Side-chain replacements in a minibinder against HU-beta

The surface covered by the binder was a largely hydrophobic patch on the DNA-binding protein HU-beta from Candidatus Kryptonia. It ran from the helices near the target's amino terminus onto the adjoining strands, with polar and charged side chains around its border. The binder was a helical miniprotein of 68 residues. All complexes described here were computer models, and the binding outcomes were predicted from them rather than measured.

Target sequence: MTKTELVKILAEQIGLTVEEVERVIDGALAIIMDSLKKGDYVQIRGFGTFRVVKRKARIARNPKKGEIVPLDDRYVPDFKPTREFKQMVIESLRDRILEEKGLKPQSSDISAEEQQGSGEGETL

Starting binder sequence: SSSSSSQQIIITIRILLAIIDAAIDILEKRLRSGSISKEEREELEELLEQLLKIKEKLEEKFKEIANS

Computed backbone of the complex, before any changes:
Amino acid sequence: MTKTELVKILAEQIGLTVEEVERVIDGALAIIMDSLKKGDYVQIRGFGTFRVVKRKARIARNPKKGEIVPLDDRYVPDFKPTREFKQMVIESLRDRILEEKGLKPQSSDISAEEQQGSGEGETL
Amino acid sequence: SSSSSSQQIIITIRILLAIIDAAIDILEKRLRSGSISKEEREELEELLEQLLKIKEKLEEKFKEIANS
Repeated sequence: MTKTELVKILAEQIGLTVEEVERVIDGALAIIMDSLKKGDYVQIRGFGTFRVVKRKARIARNPKKGEIVPLDDRYVPDFKPTREFKQMVIESLRDRILEEKGLKPQSSDISAEEQQGSGEGETL
Repeated sequence: SSSSSSQQIIITIRILLAIIDAAIDILEKRLRSGSISKEEREELEELLEQLLKIKEKLEEKFKEIANS
């Protein structure tokens, strides 16, 4: 799904114009990026936190060039979802993981298997 | 997609309001900082005003859906 598609869906759902919704989305993205560039964080209630995290330089596997040569420590953008959001995704996709490993759960609560046509993980 | 649609719209509005609230908080802090150019101040104030208007529309939409 692209931003343009998301903006159109949101505008239809909430009764705002495409221009209004795009203004919110673009403005928020710009503010998030600018905040992280300054080393600040942006917390969105019920969703997660945009932040910077420090990535350590990798140590060369072969130190014969004299010493540990850091590849430069750097700050990178990162997103930390809320615990609830994370758990929602984990649970929704649990059956996909089990199927990929050949381990299919036998539970009466697995509605997607009860309805062959439902398909996706939105049965709740 | 009747009741599922209504729940999806409510979740969507709440997430958008959370995004707007975070953006407003950041903009207000920057406007208070005193280290921004006149041009930057005008841009931030315009964006802030637009977000406040959209916030009010979203809050009204949320009440409308929550009441039925």

The binder's first helix reached from target Gln13 and Ile14 to target Ile31, Asp34 and the strand around Ile44, while its second helix lay against target Ile14, Leu16, Glu20, Arg23 and Val24. Every replacement was made in the binder. Each variant was compared with the parent sequence, meaning the best design at the time.

The first variant carried Ile11Arg, at a first-helix position where isoleucine had no stable contact with the target. It outperformed the starting design in silico and became the parent sequence. Arg11 only grazed target Met88. Elsewhere, binder Thr12 and Lys57 gained packing against target Gln13 and Glu20, while binder Ile15 and Leu16 lost theirs against target Phe47 and Leu10. Arginine may have suited an exposed site better than isoleucine, but the contacts offered no clear explanation.

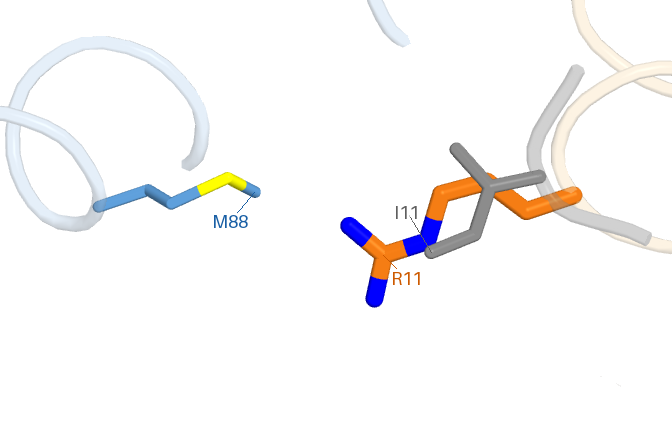
Ile11Arg is shown with the old side chain in gray, the new one in orange and target Met88 in blue. The close-ups each come from a single predicted structure, whose polar contacts are dashed; the text follows the consensus of the predictions, so the two can differ.

Ile19Phe and Leu51Phe placed a ring on each helix, where the old residues had rested against target Ile44 and Val24, respectively. In silico, the pair performed about as well as the parent sequence, and it was not kept. Binder Phe19 reached target Ile32, Ile44, Phe47 and Phe50, and binder Phe51 covered target Val24, Gly27, Ala28 and Ile31. Broader hydrophobic contact thus brought no net advantage, although opposing effects of the two replacements could not be excluded.

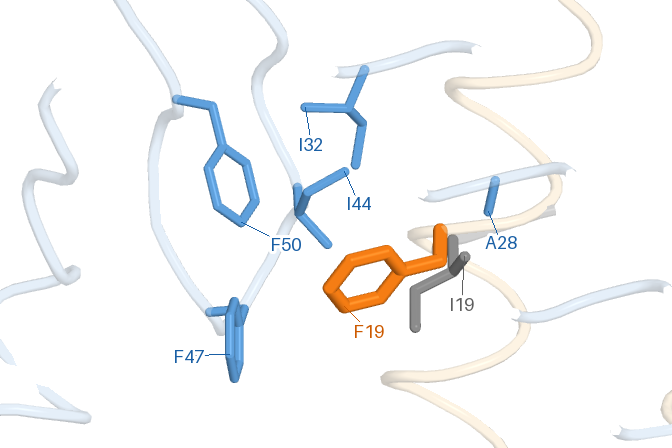
Ile19Phe is shown among target Ala28, Ile32, Ile44, Phe47 and Phe50.

Ile9Gln and Leu58Asn exchanged two aliphatic side chains for amides. Ile9 had touched target Gln13, and Leu58, in the second helix, had met target Ile14 and Leu16. The variant underperformed by a wide margin in silico. Its position on the target could not be modelled reliably, so new contacts were unknown. Loss of hydrophobic cover at this end of the interface was a plausible cause.

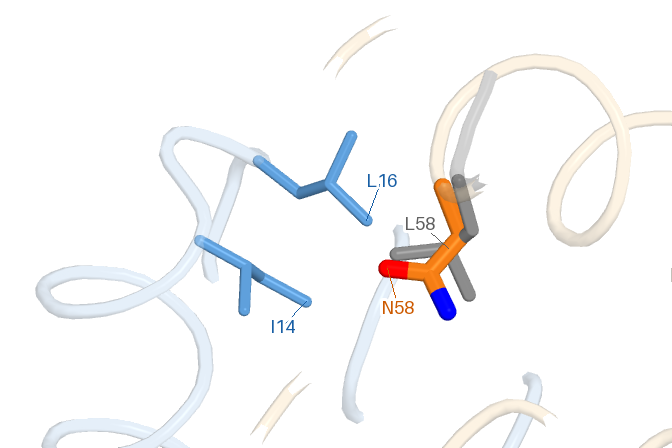
Leu58Asn is shown beside target Ile14 and Leu16.

Ala18Met and Leu27Tyr enlarged two first-helix residues that had lain against target Arg45 and Ile31, respectively. This combination greatly underperformed the parent sequence in silico, and no dependable binding arrangement emerged. One or both side chains may have been too bulky for the surrounding packing.

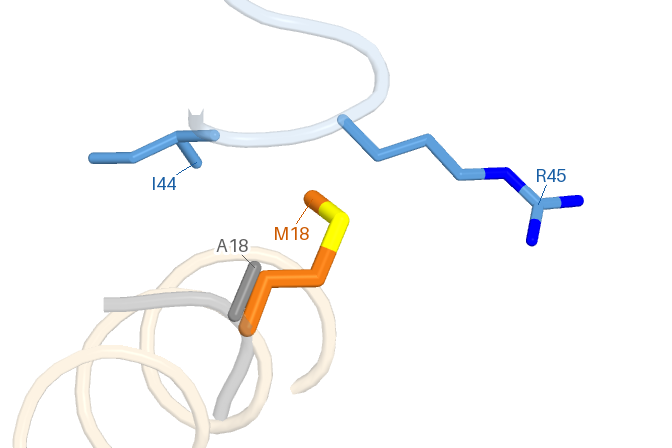
Ala18Met is shown with target Ile44 and Arg45.

Ala18Gln changed only the alanine that faced target Arg45. The variant underperformed severely in silico. Gln18 still touched Arg45, but on the other helix binder Gln50 lost its hydrogen bond to target Arg23. This distant effect suggested that, with the neighbouring residues unchanged, the longer side chain disturbed the seating of the binder.

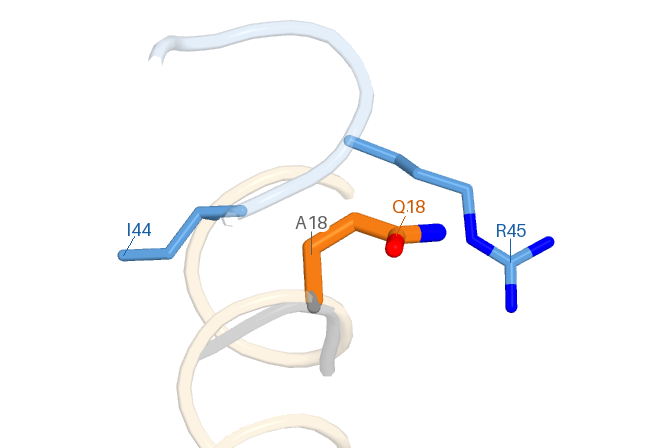
Ala18Gln is shown next to target Ile44 and Arg45.

Ile20Thr shortened a first-helix side chain that had packed against target Val24 and gave it a hydroxyl group. In silico it underperformed the parent sequence. Thr20 scarcely reached the valine, and binder Thr12 lost its packing with target Gln13. Threonine is branched like isoleucine, but it probably offered too little nonpolar surface here.

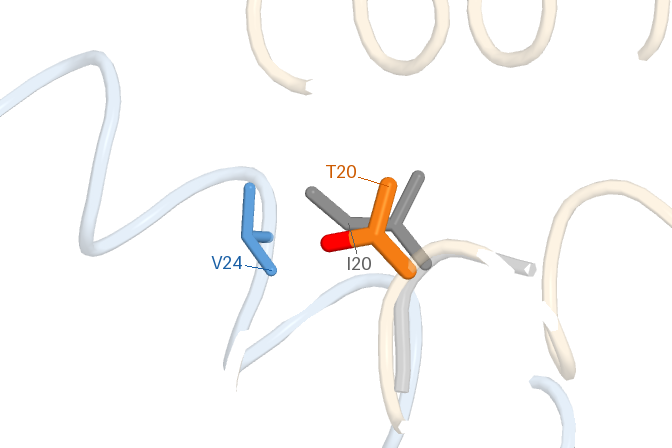
Ile20Thr is shown opposite target Val24.

Leu27Val was combined with Leu58Arg, altering the leucine on target Ile31 and the leucine on target Ile14 and Leu16. Together they underperformed heavily in silico. Arg58 kept both partners and formed a hydrogen bond to the backbone of target Ile14, whereas Val27 made only marginal contact with target Ile31. Binder Thr12, Leu51 and Lys57 also lost packing. The added hydrogen bond apparently could not offset a looser interface or the cost of placing a charge against hydrophobic residues.

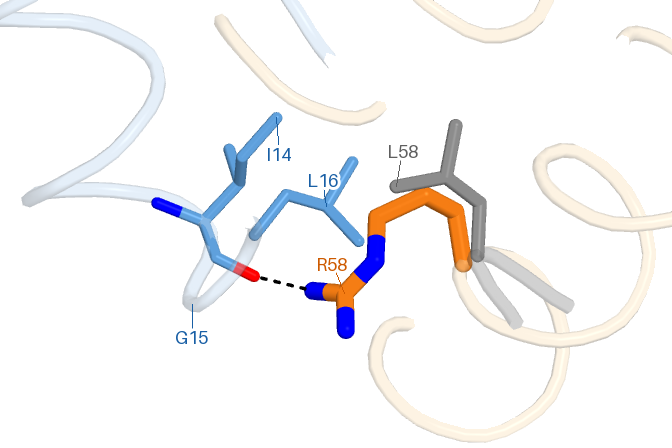
Leu58Arg is shown with target Ile14, Gly15 and Leu16.

Ile20Asn put an amide in place of the isoleucine on target Val24. The resulting design underperformed in silico, even though Asn20 maintained that contact. Taken with the threonine result, this pointed to polarity as the difficulty, since a valine side chain offers no hydrogen bonds to replace those that a polar group makes with water.

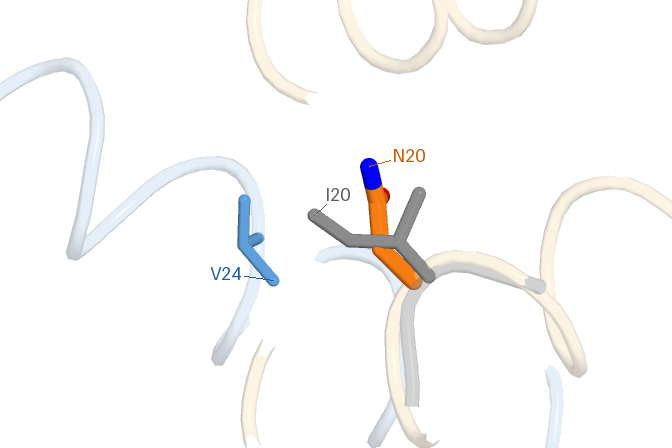
Ile20Asn is shown against target Val24.

Leu47Met altered a second-helix residue that had only brushed target Ile31. It underperformed the parent sequence in silico. Met47 made the same faint contact, so the interface did not explain the result.

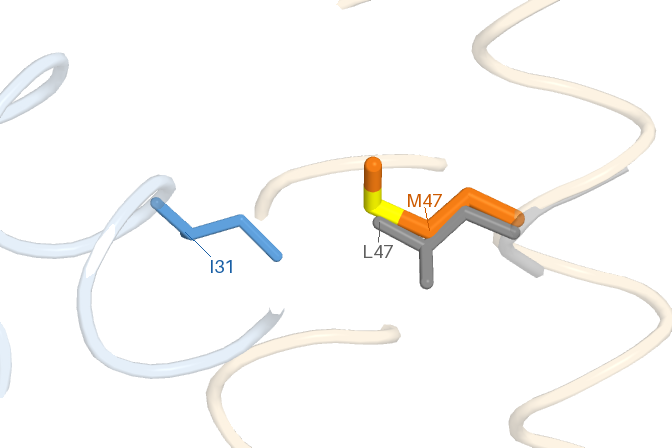
Leu47Met is shown near target Ile31.

Ile9Leu and Leu27Glu changed the first-helix residues lying against target Gln13 and Ile31, respectively. In silico, this variant underperformed. Both new side chains retained their partners, but binder Thr12 and Lys57 no longer packed against target Gln13 and Glu20. A carboxylate against isoleucine seemed a likelier liability than the conservative change at position 9, although neither was tested alone.

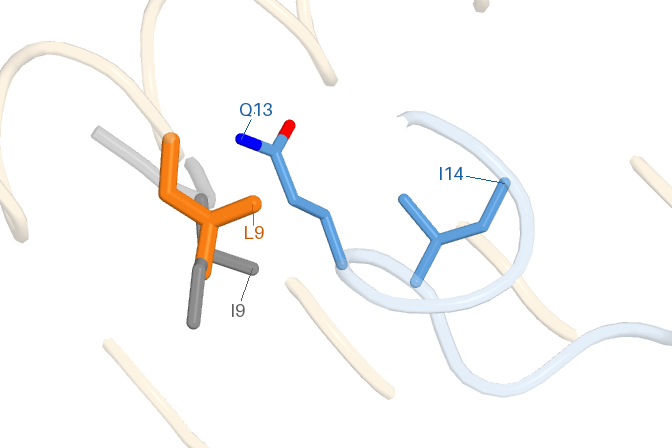
Ile9Leu is shown alongside target Gln13 and Ile14.

Leu16Arg introduced a charge into the first helix, where the binder's leucine had lightly touched target Ile14, Val24 and Ile25. The variant greatly underperformed in silico and yielded no trustworthy model of the complex. Although the leucine's contacts were light, its surroundings were hydrophobic and probably ill suited to a long, charged side chain.

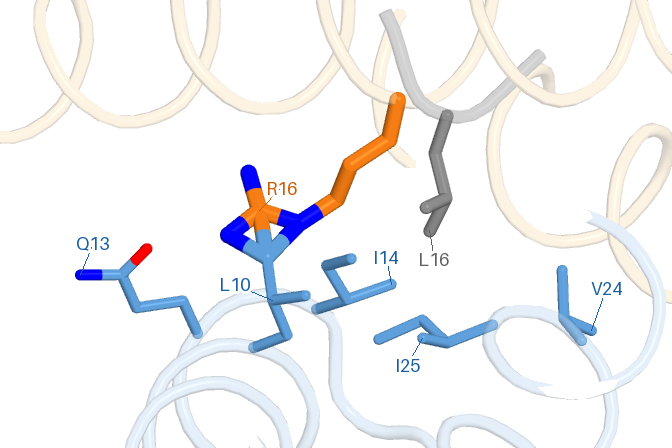
Leu16Arg is shown among target Leu10, Gln13, Ile14, Val24 and Ile25.

Ile20Leu and Leu51Phe changed residues that had converged on target Val24 from different helices. The pair outperformed the parent sequence in silico, and both replacements were carried forward with Arg11. Leu20 stayed on the valine, while Phe51 spread across target Arg23, Val24 and Gly27. Glycine leaves a shallow hollow on a helix, which a flat ring may have filled well. However, Leu51Phe had brought no gain alongside Ile19Phe, so the benefit could be assigned only to the pair.

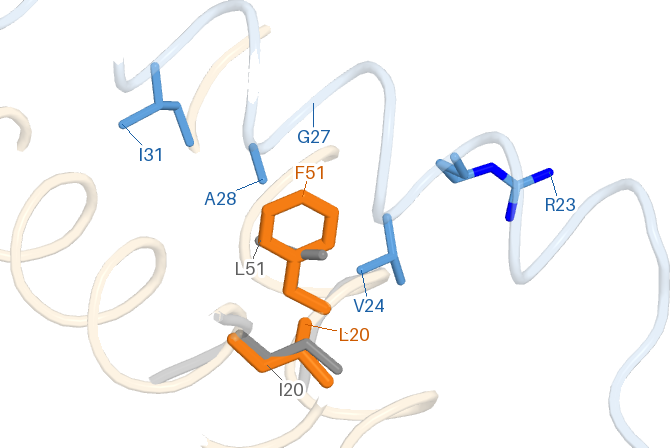
Leu51Phe and Ile20Leu are shown with target Arg23, Val24, Gly27, Ala28 and Ile31.

Ile19Gln and Phe51Met replaced the isoleucine on target Ile44 and the ring over target Arg23, Val24 and Gly27. This design underperformed the new parent sequence by a large margin in silico. Gln19 remained against target Ile44, Met51 lay on target Gly27 and Ile31, and binder Thr12 lost both its hydrogen bond and its packing with target Gln13. An amide in hydrophobic surroundings and the removal of the ring could each have contributed.

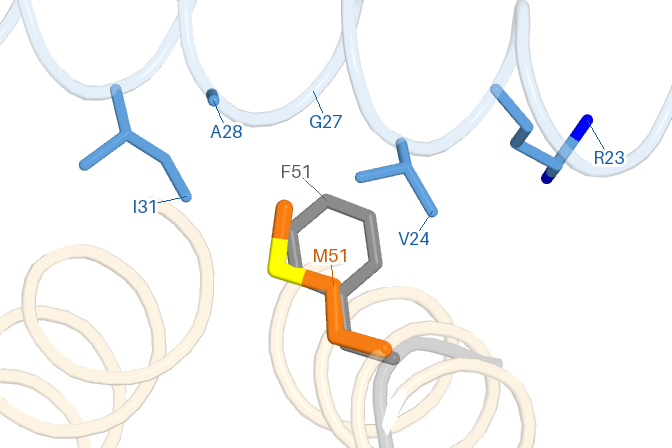
Phe51Met is shown over target Arg23, Val24, Gly27, Ala28 and Ile31.

Ala18Gln was then made in the parent sequence containing Leu20 and Phe51, where the alanine still met target Arg45. Once more it underperformed sharply in silico. Gln18 preserved that contact, but binder Thr12 and Lys57 lost packing against target Gln13 and Glu20. The changes around target Val24 had apparently not helped the binder accommodate glutamine.

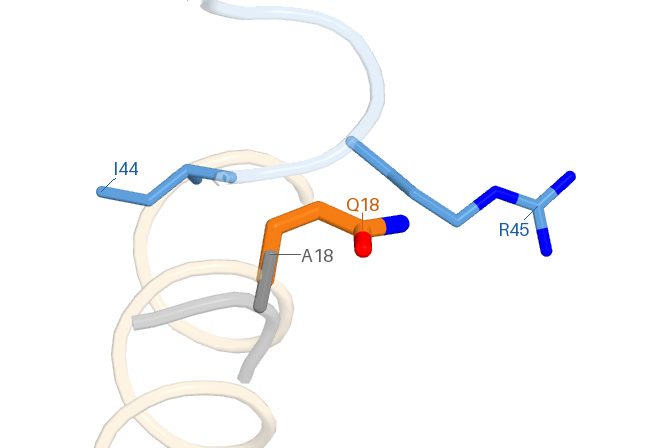
Ala18Gln is shown beside target Ile44 and Arg45.

Ile9Leu was next paired with Gln50Phe. Ile9 had contacted target Gln13, and Gln50, in the second helix, had packed against target Arg23 and hydrogen-bonded to it. The variant outperformed in silico and became the parent sequence. Leu9 kept its partner, while binder Phe50 lay across target Glu20, Arg23 and Val24. Binder Glu46 gained a salt bridge to target Arg23, and binder Phe51 and Ile54 gained packing with target Ile31 and Leu16, although binder Ile13, Lys57 and Leu58 each lost some packing.

The ring probably used the nonpolar stems of the charged target residues as well as the valine, with the salt bridge compensating for the lost hydrogen bond. A contribution from Leu9 could not be ruled out.

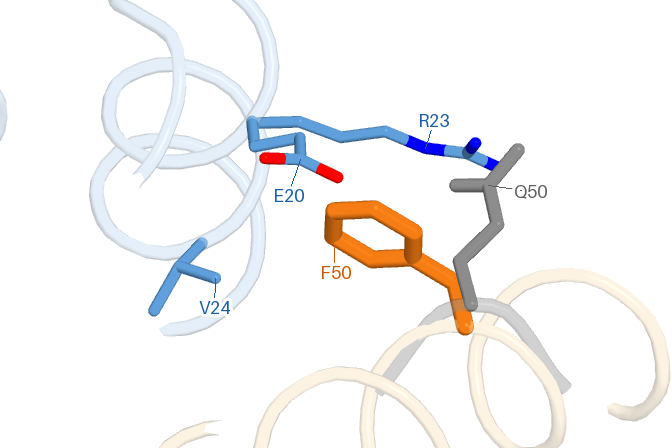
Gln50Phe is shown with target Glu20, Arg23 and Val24.

Ala23Asn and Leu27Asn placed amides on successive turns of the first helix, where the alanine had grazed target Ile31 and the leucine had rested against it. In silico, the combination underperformed severely. Asn23 pressed against target Ala28 and Ile31, whereas Asn27 hardly reached Ile31. The likely cost lay in covering a nonpolar surface with polar groups while giving up the leucine's packing.

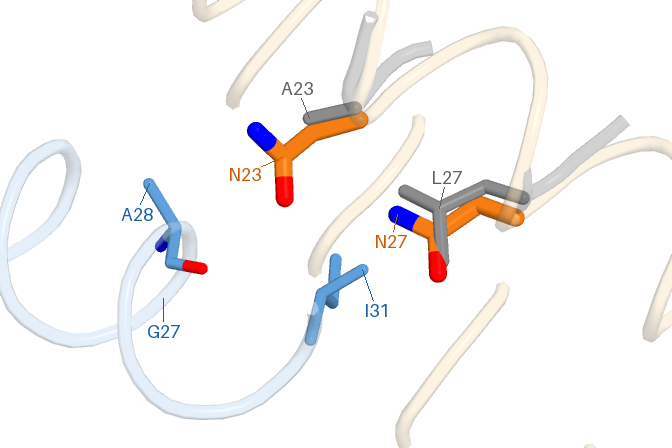
Ala23Asn and Leu27Asn are shown facing target Gly27, Ala28 and Ile31.

Ala22Leu enlarged a first-helix residue that had skimmed the target strand at Val42, Gln43 and Ile44. It greatly underperformed the parent sequence in silico. Leu22 packed against target Val42, but binder Ile26 lost its own contact with that valine. The leucine seemed to displace an existing interaction, suggesting that there was little spare room beside the strand.

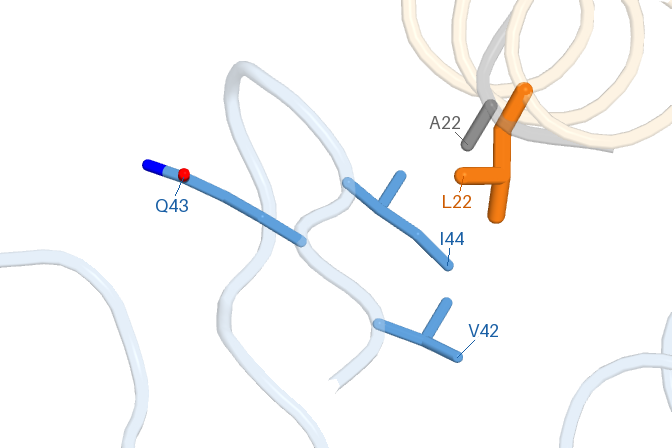
Ala22Leu is shown against target Val42, Gln43 and Ile44.

Ile19Met and Glu59Gln changed the isoleucine on target Ile44 and a second-helix glutamate with no persistent target contact. The variant roughly matched the parent sequence in silico and was not adopted. Met19 touched target Ala28 as well as Ile44, and Gln59 remained without a partner. Position 19 appeared to tolerate another hydrophobic side chain, with no evident reward for its longer reach.

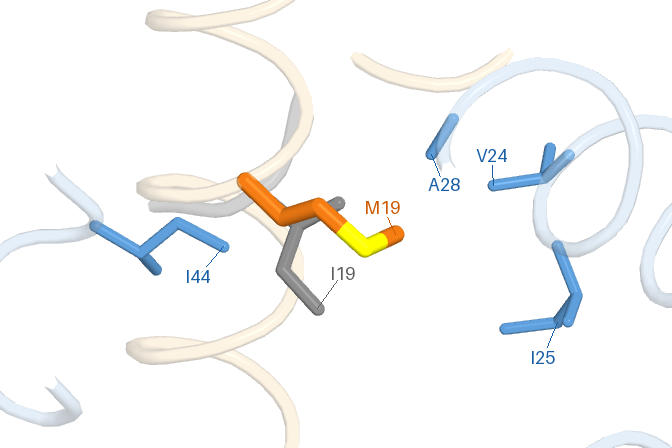
Ile19Met is shown among target Val24, Ile25, Ala28 and Ile44.

Ala18Gln and Ile19Met altered adjacent residues that had contacted target Arg45 and Ile44, respectively. In silico, this pair performed about level with the parent sequence, which was retained. Gln18 lay against target Arg45, and Met19 again reached target Ala28 and Ile44. Glutamine had twice been very costly alone, so its effect appeared to depend on context. Flexible methionine may have relieved strain, but the parent sequence had also acquired Leu9 and Phe50, and the contacts did not distinguish these explanations.

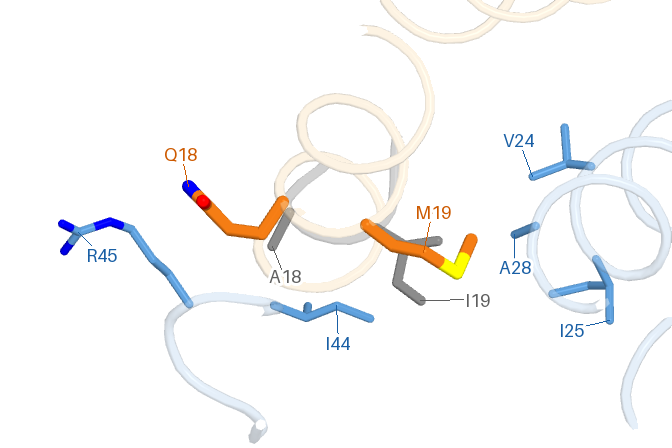
Ile19Met and Ala18Gln are shown with target Val24, Ile25, Ala28, Ile44 and Arg45.

The best design overall carried Ile9Leu, Ile11Arg, Ile20Leu, Gln50Phe and Leu51Phe. It far outperformed the starting design in silico, and its interface was predicted with confidence.

Final binder sequence: SSSSSSQQLIRTIRILLAILDAAIDILEKRLRSGSISKEEREELEELLEFFLKIKEKLEEKFKEIANS

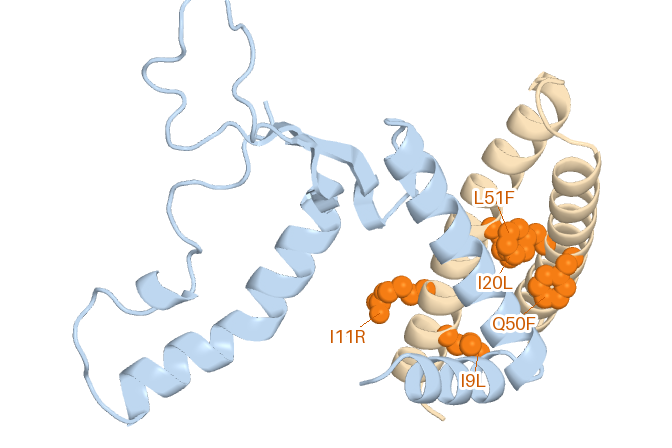
The whole final complex is shown with the target in pale blue, the binder in pale orange and the side chains that differ from the start as orange spheres.

Taken together, the predictions favored a binder with a continuous hydrophobic face and charged partners at its rim. On the second helix, phenylalanines at positions 50 and 51 covered the target helix from Glu20 to Ile31, although each had entered alongside another replacement. Binder Ile54 and Leu58 extended this cover to target Leu16 and Ile14. On the first helix, Ile15, Ile19, Ile26 and Leu27 carried the packing against target Phe47, Ile44, Val42 and Ile31. Around them, binder Arg30, Glu46 and Lys57 formed modelled salt bridges with target Asp34, Arg23 and Glu20, and arginine was preferred to isoleucine at peripheral position 11.

The predictions also favored keeping leucine at binder positions 16, 20, 27, 47 and 58, a hydrophobic residue at 19, and alanine at 22 and 23. Alanine was the safer choice at 18, where glutamine was tolerated in only one setting. They disfavored extra bulk at position 22 and polar or charged side chains within the hydrophobic face, most directly at positions 16 and 20 and, in paired replacements, at 19, 23, 27 and 58.